User: The target is the PTS transporter subunit EIIB from Brachyspira: MDIKKIASDIVQVAGKENIISVSSCATRLRLIVKDRSLIDDAKMQAIDGVNGVFFNSNQYQIVLGTEIVKNVYDAVVALGVSGINK
The starting nanobody is: QVQLQESGGGLVQPGGSLRLSCAASGSTFSDYTMGWYRQDPGKGRELVALIKPSGRTKYAGSVKGRFTISRDNAKNTVYLEMSSLKPEDTAVYYCNAFRLGISTGLKDFWGQGTQVTVSS

This is the structural model for those sequences.
Amino acid sequence: MDIKKIASDIVQVAGKENIISVSSCATRLRLIVKDRSLIDDAKMQAIDGVNGVFFNSNQYQIVLGTEIVKNVYDAVVALGVSGINK
Amino acid sequence: QVQLQESGGGLVQPGGSLRLSCAASGSTFSDYTMGWYRQDPGKGRELVALIKPSGRTKYAGSVKGRFTISRDNAKNTVYLEMSSLKPEDTAVYYCNAFRLGISTGLKDFWGQGTQVTVSS
């Protein structure tokens, strides 16, 4: 499973300019986005390593599981997305 | 660019079968993830099935075991075999093509849709 490819695909589906910031928790990557309607959930869920998506509280949440979430977060930040984890 | 044309829709009784086809024109069909979505009037489109270039598939829970997606790269065609059809499968079915990992923007392509009506 290629962490850099997963991160790149997430940013492509969400739209890099559509992403305000990224954070993570134990199992999920969370995107604050300008316009949620620009994100096709089916395409996001087609990415290898994505186990589910949901949107609540102005956050687009991507379920990645505990094994990869930190590495994907770091890779998304490396693509120039503003990270808000400590 | 990819152009998509669906065919095979129609009226069928509950329990019946239909086969939808989607012919793609343009280069590099084998690089695209192909999918079928459906839409009831006044609602958003929902995923029915996807097939990746690798041949891996994904289905909506409501159609698993009844629908089969397949692709023929030599004919640039994707198929949806539908069996055990139910009235709730009534919708306009759309073919979609998209490709990840080649640019900063996601581009996808849609067909015009084909009507499937399941009614006695």
């Amino acid at each position: 499973m290629d962490i850099k490819k997963i991160a790149s695909d997430i940013v492509q589906v969400a739209g890099k300019e559509n992403i305000i910031s990224v954070s993570s928790c134990a199992t999920r990557l969370r995107l604050i986005v300008k316009d949620r309607s620009l994100i096709d959930d089916a395409k996001m869920q087609a990415i290898d390593g994505v186990n589910g998506v949901f949107f609540n509280s102005n956050q687009y949440q991507i379920v990645l599981g505990t094994e990869i979430v930190k590495n994907v977060y770091d890779a998304v930040v490396a693509l120039g997305v503003s990270g808000i984890n400590k | 660019q990819v152009q998509l044309q669906e065919s095979g829709g129609g009226l069928v009784q509950p329990g019946g079968s239909l086969r939808l086809s989607c012919a793609a024109s343009g280069s590099t069909f084998s690089d695209y993830t192909m999918g079928w979505y459906r839409q009831d009037p006044g609602k958003g489109r929902e995923l029915v099935a996807l097939i990746k270039p690798s041949g891996r598939t994904k289905y909506a829970g409501s159609v698993k075991g009844r629908f089969t997606i397949s692709r023929d790269n030599a004919k640039n065609t994707v198929y949806l075999e539908m069996s055990s059809l139910k009235p709730e499968d009534t919708a306009v079915y759309y073919c979609n093509a998209f490709r990840l990992g080649i640019s900063t923007g996601l581009k996808d392509f849609w067909g015009q849709g084909t009507q499937v009506t399941v009614s006695s």
How does it sit?

Reply: With each chain numbered sequentially, CDR3 makes most of the contacts. Its Asn96, Phe98, Leu106 and Asp108 surround target Lys43, the backbones of its Gly101, Ser103 and Gly105 hydrogen-bond to target Gln12, and its Leu100 rests on target Asp9, Gln12 and Val13. In CDR2, Lys52 reaches target Ala46 and Asp48, while framework Tyr37 and Leu47 cover target Ala42. All structures, gains, losses and neutral effects here are computational estimates, not measurements.

User: Does Gly101→Lys enhance predicted affinity over the starting design?

Reply: No, predicted affinity is diminished. Glycine's backbone bonds to target Gln12, whereas the lysine variant has no reliable pose. The loop may need glycine's flexibility.

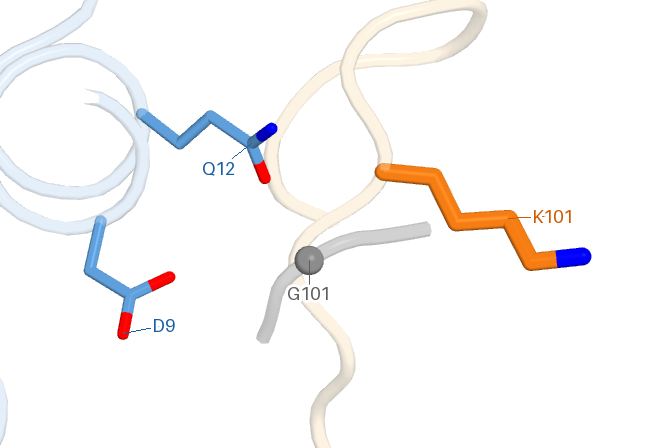
Gly101→Lys near target Asp9 and Gln12, with the old side chain gray, the new one orange and target residues blue. Throughout, dashed lines are the polar contacts of just the one model drawn; some don't hold up in repeat predictions, and the text doesn't count them.

User: Is the Asn96→Leu variant expected to bind less well?

Reply: Yes, weaker binding is predicted. Leucine cannot replace asparagine's side-chain hydrogen bond to target Lys43, a plausible cause, though the variant's placement is uncertain.

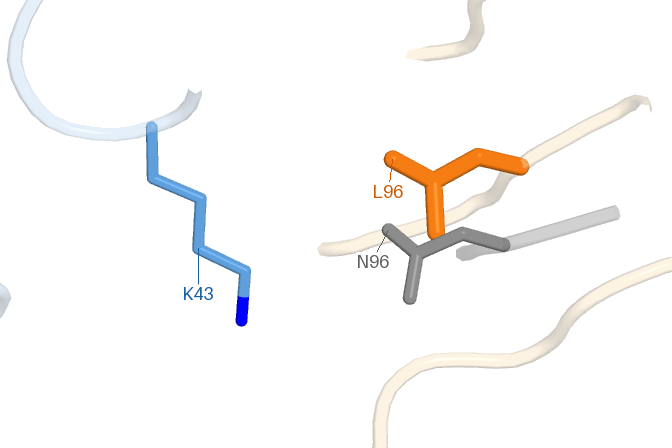
Asn96→Leu beside target Lys43.

User: Up, down or flat: how does Phe98→Tyr affect binding?

Reply: Up, by a large predicted margin, and this becomes the working design. Both rings lie against target Lys43, but binder Tyr37 gains a hydrogen bond to target Asp40. The added hydroxyl may suit this polar patch and subtly reseat the binder.

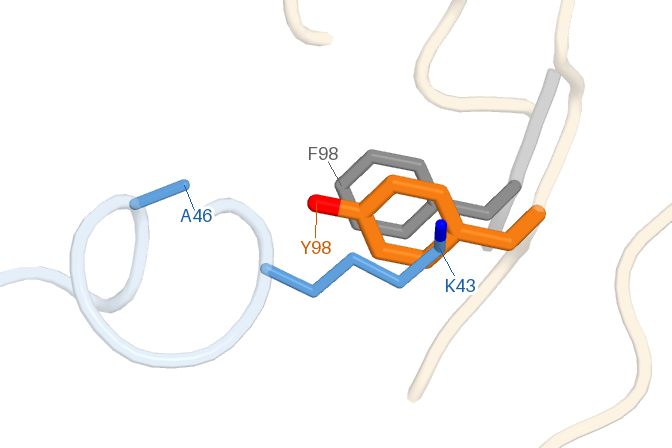
Phe98→Tyr with target Lys43 and Ala46.

User: Explain briefly how Leu106→His changes binding.

Reply: It sharply erodes predicted binding. Leucine leans on target Lys43, and no dependable pose emerges with histidine. A polar ring probably fits lysine's hydrocarbon stem less well.

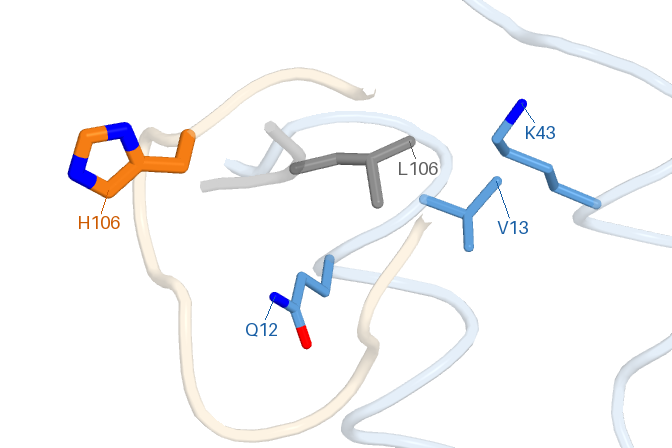
Leu106→His laid onto the earlier design's pose, near target Gln12, Val13 and Lys43.

User: What's Tyr98→Phe + Leu106→Lys likely to do?

Reply: It is expected to diminish binding greatly. Both old residues touch target Lys43, and the new arrangement is unresolved. Binder Lys106 might repel that lysine, but this round also undoes the favorable tyrosine, so the blame cannot be divided.

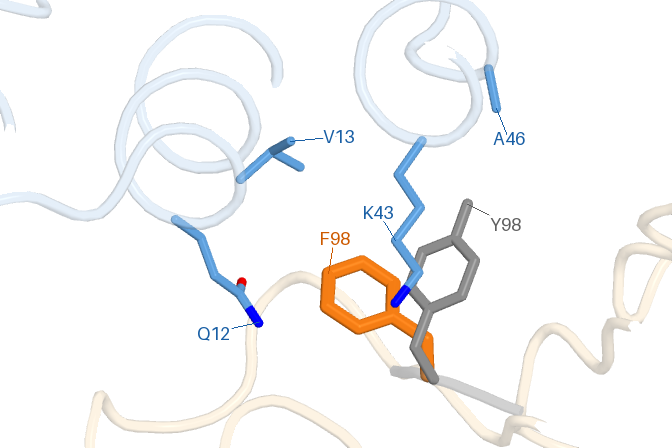
Tyr98→Phe with target Gln12, Val13, Lys43 and Ala46.

User: Say Tyr98→Trp goes in. Gain, loss or no real change?

Reply: A predicted loss. Tryptophan keeps target Lys43 and adds Ala46, but binder Gly105 loses its bond to target Gln12, and binder Asp108 stops packing against Lys43. The larger ring seems to displace other parts of CDR3.

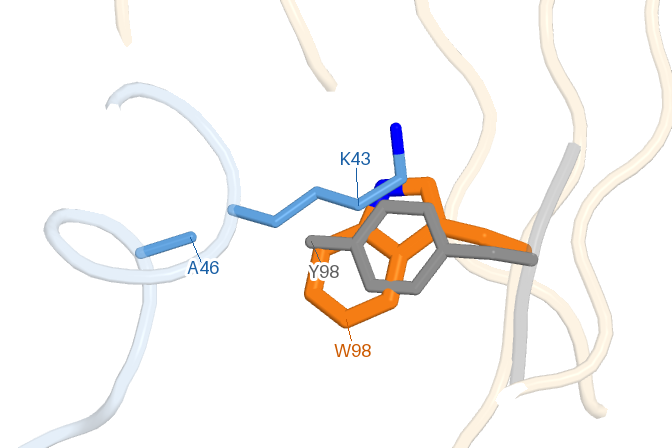
Tyr98→Trp beside target Lys43 and Ala46.

User: Does Tyr98→Ala enhance predicted affinity over the working design?

Reply: No, computed affinity is greatly diminished. The ring against target Lys43 is gone, and no convincing pose remains. Alanine is presumably too short to fill the space.

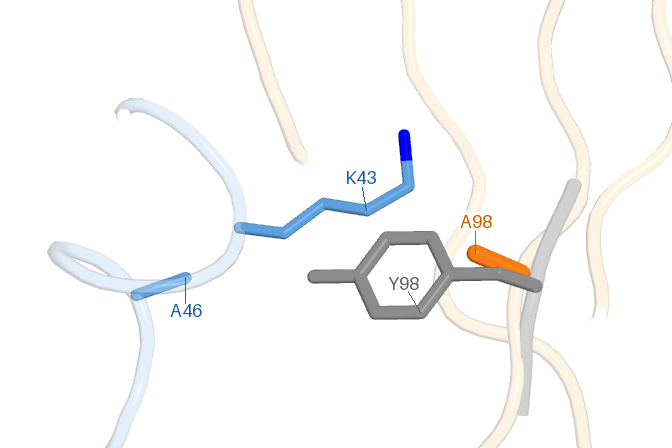
Tyr98→Ala overlaid on the earlier design's pose, with target Lys43 and Ala46.

User: Is the Lys58→Ser + Gly105→Tyr variant expected to bind less well than the working design?

Reply: No, far better binding is predicted, and both changes join the working design. Lys58 bonds to target Gln45's backbone and touches Ala46, whereas serine makes no lasting contact. Tyr105 keeps glycine's backbone bond to target Gln12.

Binder Thr104 now rests on target Lys16 and pairs with it backbone to backbone, and binder Leu106 pairs likewise with target Gln12, although binder Leu100 leaves target Val13. CDR3 appears to settle more closely, but neither change can be credited alone.

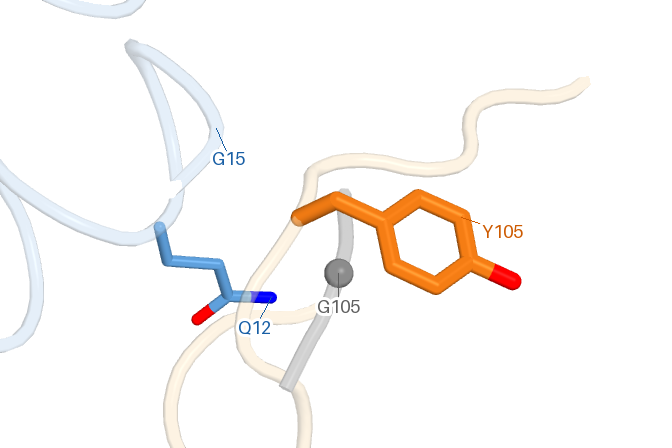
Gly105→Tyr near target Gln12 and Gly15.

User: Up, down or flat for Leu50→Val?

Reply: Down, steeply, in the prediction. This CDR2 leucine only grazes target Ala42 and Ala46, and the valine variant cannot be placed reliably. Such light contacts don't explain the drop.

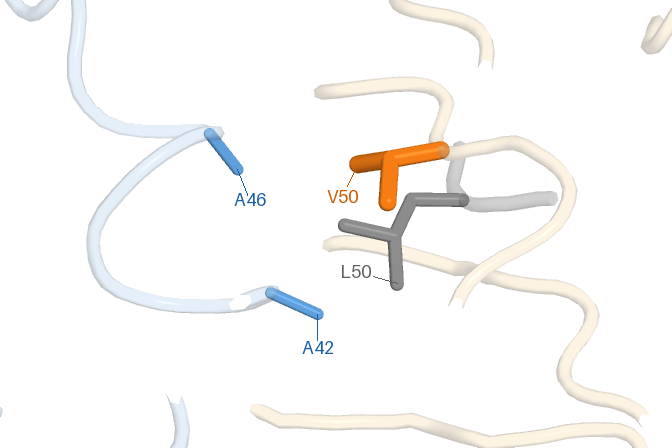
Leu50→Val with target Ala42 and Ala46.

User: How does Tyr98→Phe + Thr104→Glu change binding?

Reply: It severely erodes modelled binding. The old residues contact target Lys43 and Lys16 respectively, and the new pose is uncertain. Glutamate near lysine might seem attractive, but any benefit fails to offset losing the tyrosine.

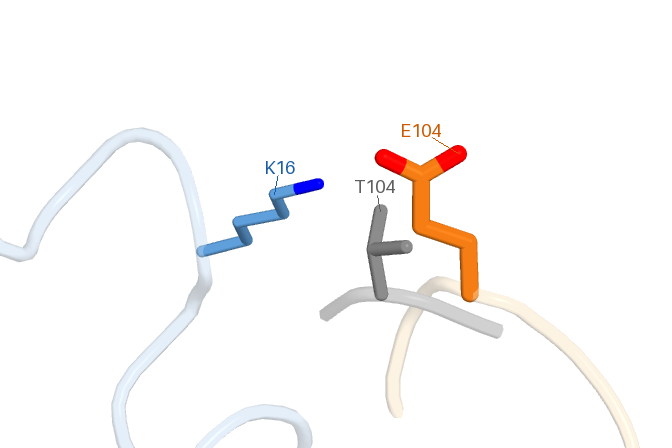
Thr104→Glu beside target Lys16.

User: What's Tyr98→Phe + Tyr105→Gly likely to do?

Reply: Likely diminish binding a great deal, by the predictions. Phenylalanine still meets target Lys43, but glycine only brushes target Gln12. Binder Leu106 gains packing on Gln12, while binder Thr104 loses both contacts with target Lys16. One or both tyrosines may hold the loop in position.

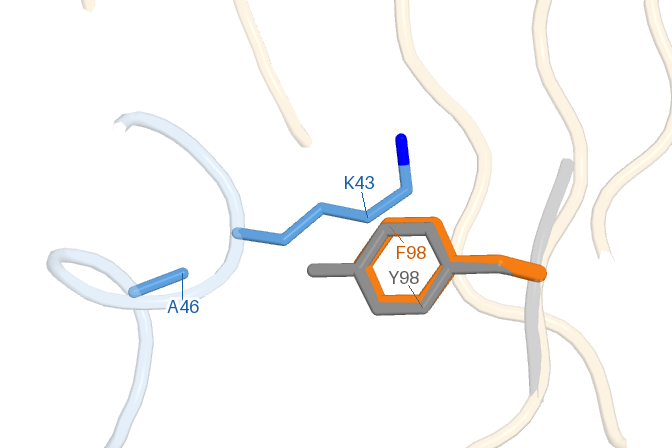
Tyr98→Phe near target Lys43 and Ala46.

User: Suppose the binder carries Lys52→Leu. Gain, loss or no real change?

Reply: A large predicted loss. Lysine lies against target Ala46, hydrogen-bonds to its backbone and forms a salt bridge with target Asp48. Leucine can make neither polar contact, which may be why it yields no clear pose.

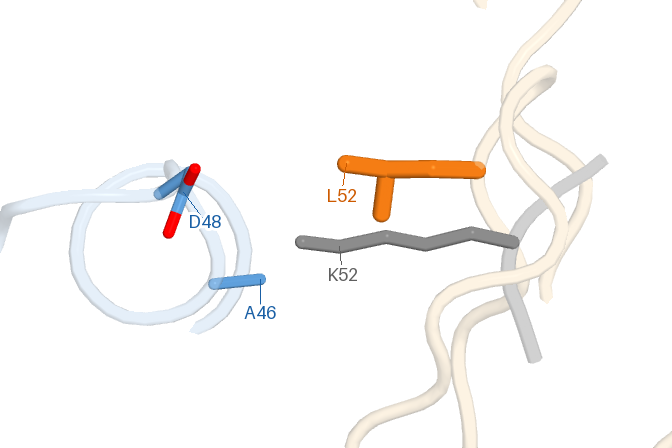
Lys52→Leu with target Ala46 and Asp48.

User: Does Lys52→Trp show enhanced predicted affinity?

Reply: No, modelled affinity is much diminished, with no trustworthy pose. A rigid, bulky ring probably cannot reach target Ala46's backbone as lysine does, and it offers target Asp48 no charge.

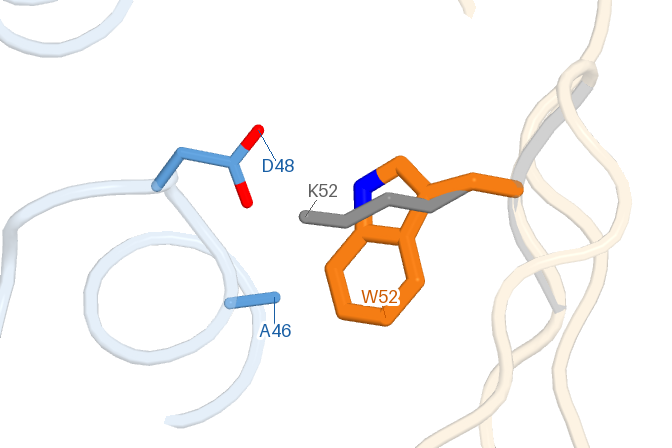
Lys52→Trp laid onto the earlier design's pose, beside target Ala46 and Asp48.

User: Would the Ser103→His + Thr104→Gln variant be expected to bind less well?

Reply: Yes, weaker binding is predicted. Position 103 hardly meets target Gln12 either way. Glutamine only skims target Val11, Gln12, Gly15 and Lys16, without threonine's backbone bond to Lys16. That loss is a plausible cause, though the changes aren't separated.

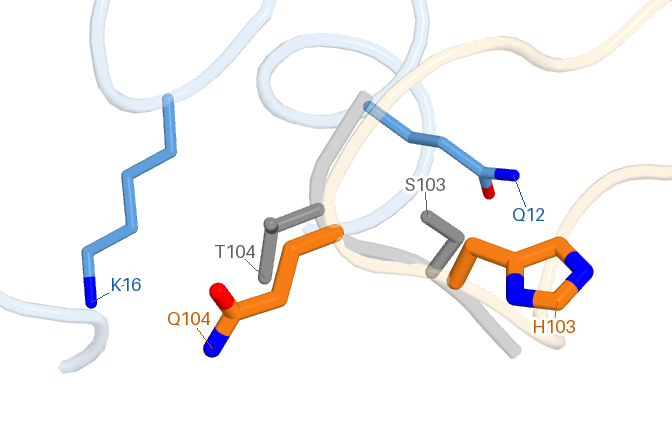
Ser103→His + Thr104→Gln near target Gln12 and Lys16.

User: Up, down or flat for Lys52→Arg?

Reply: Flat, as computed, so the working design keeps lysine. Arginine retains the packing and hydrogen bond at target Ala46 but lacks the salt bridge to target Asp48. This suggests that a long, positive donor reaching Ala46 matters more than that bridge.

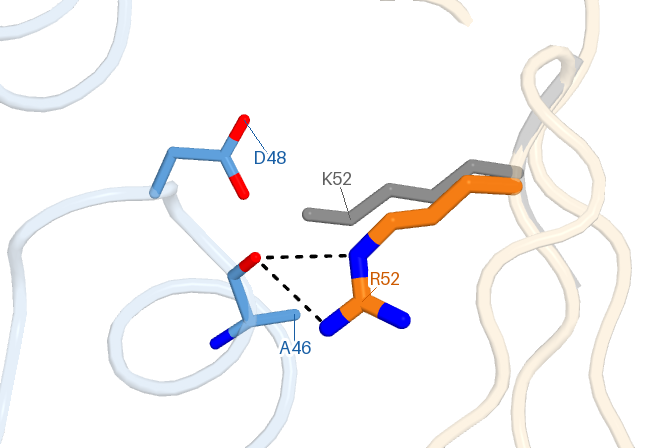
Lys52→Arg with target Ala46 and Asp48.

User: Briefly, how does Asp108→Glu change binding?

Reply: It erodes predicted binding heavily. Both acids pack and pair with target Lys43 while lying near the like-charged target Asp40. Elsewhere, binder Leu100 regains target Val13, but binder Arg99 loses its backbone bond to target Gln12, and binder Thr104 leaves target Lys16. The extra methylene may preserve the salt bridge at the cost of shifting the loop.

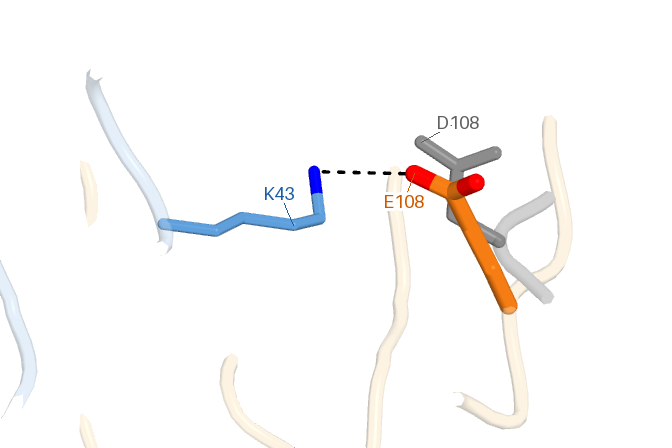
Asp108→Glu beside target Lys43.

User: What's Leu100→Tyr + Tyr105→Gly likely to do?

Reply: It is expected to weaken binding greatly. Leucine rests on target Asp9 and Gln12, and binder Tyr105's backbone bonds to Gln12, while the variant's contacts are uncertain. Crowding at 100, a looser backbone at 105, or both could be responsible.

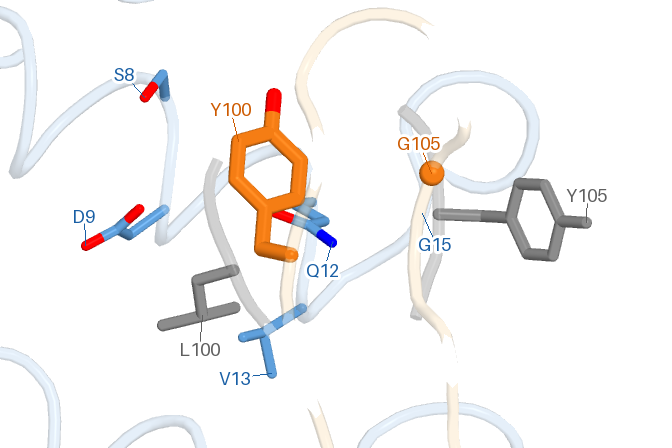
Leu100→Tyr + Tyr105→Gly overlaid on the earlier design's pose, near target Asp9, Gln12 and Val13.

User: Say Leu100→Phe goes in. Gain, loss or no real change?

Reply: A large computed loss. Leucine's fit against target Asp9 and Gln12 gives way to an unresolved pose. An aromatic ring may be too bulky against this helix.

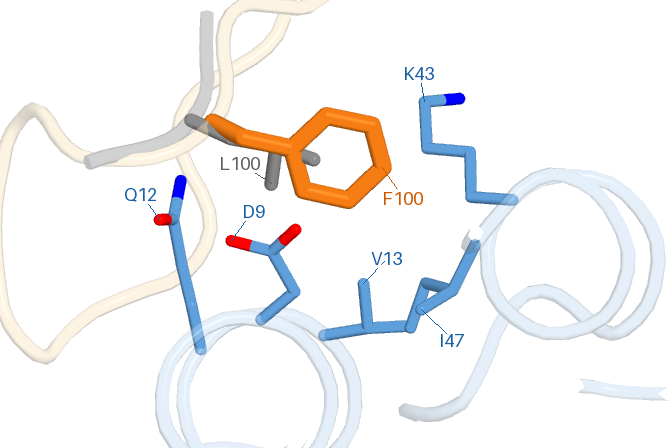
Leu100→Phe with target Asp9, Gln12, Val13, Lys43 and Ile47.

User: Which design comes out best overall?

Reply: The one carrying Lys58→Ser + Phe98→Tyr + Gly105→Tyr, which is predicted to bind far better than the start and has a confidently modelled interface.
Its sequence is: QVQLQESGGGLVQPGGSLRLSCAASGSTFSDYTMGWYRQDPGKGRELVALIKPSGRTSYAGSVKGRFTISRDNAKNTVYLEMSSLKPEDTAVYYCNAYRLGISTYLKDFWGQGTQVTVSS

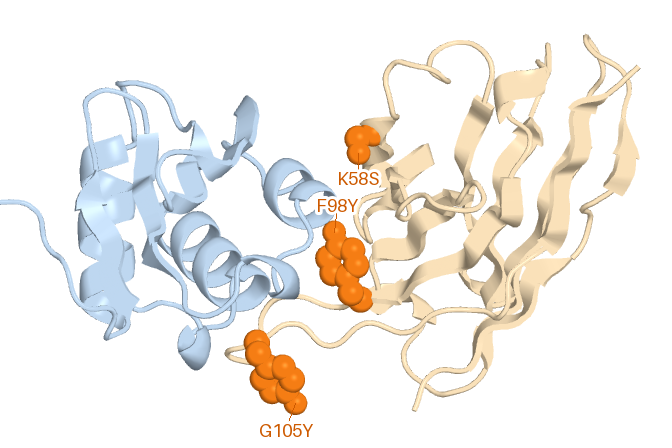
The final complex, with the target pale blue, the binder pale orange and side chains that differ from the start as orange spheres.

User: What does this target want from a binder?

Reply: The predictions favor enclosing target Lys43 with hydrogen bonds from binder Tyr37 and Asn96, packing from Tyr98 and Leu106, and a short acid at 108. Along target Gln12 and Lys16, they favor bonds from the CDR3 backbone, in a loop carrying Leu100, Gly101, Thr104 and Tyr105, whose benefit appears only together with Ser58. In CDR2, they favor lysine or arginine at 52 to reach target Ala46, with binder Arg56 pairing with target Asp48 and leucine kept at 50.

They disfavor hydrophobic replacements at binder positions 52 and 96, aromatic rings at 100, histidine at 106, and phenylalanine, tryptophan or alanine at 98. They also caution against larger side chains that keep a local contact while costing the loop its backbone bonds.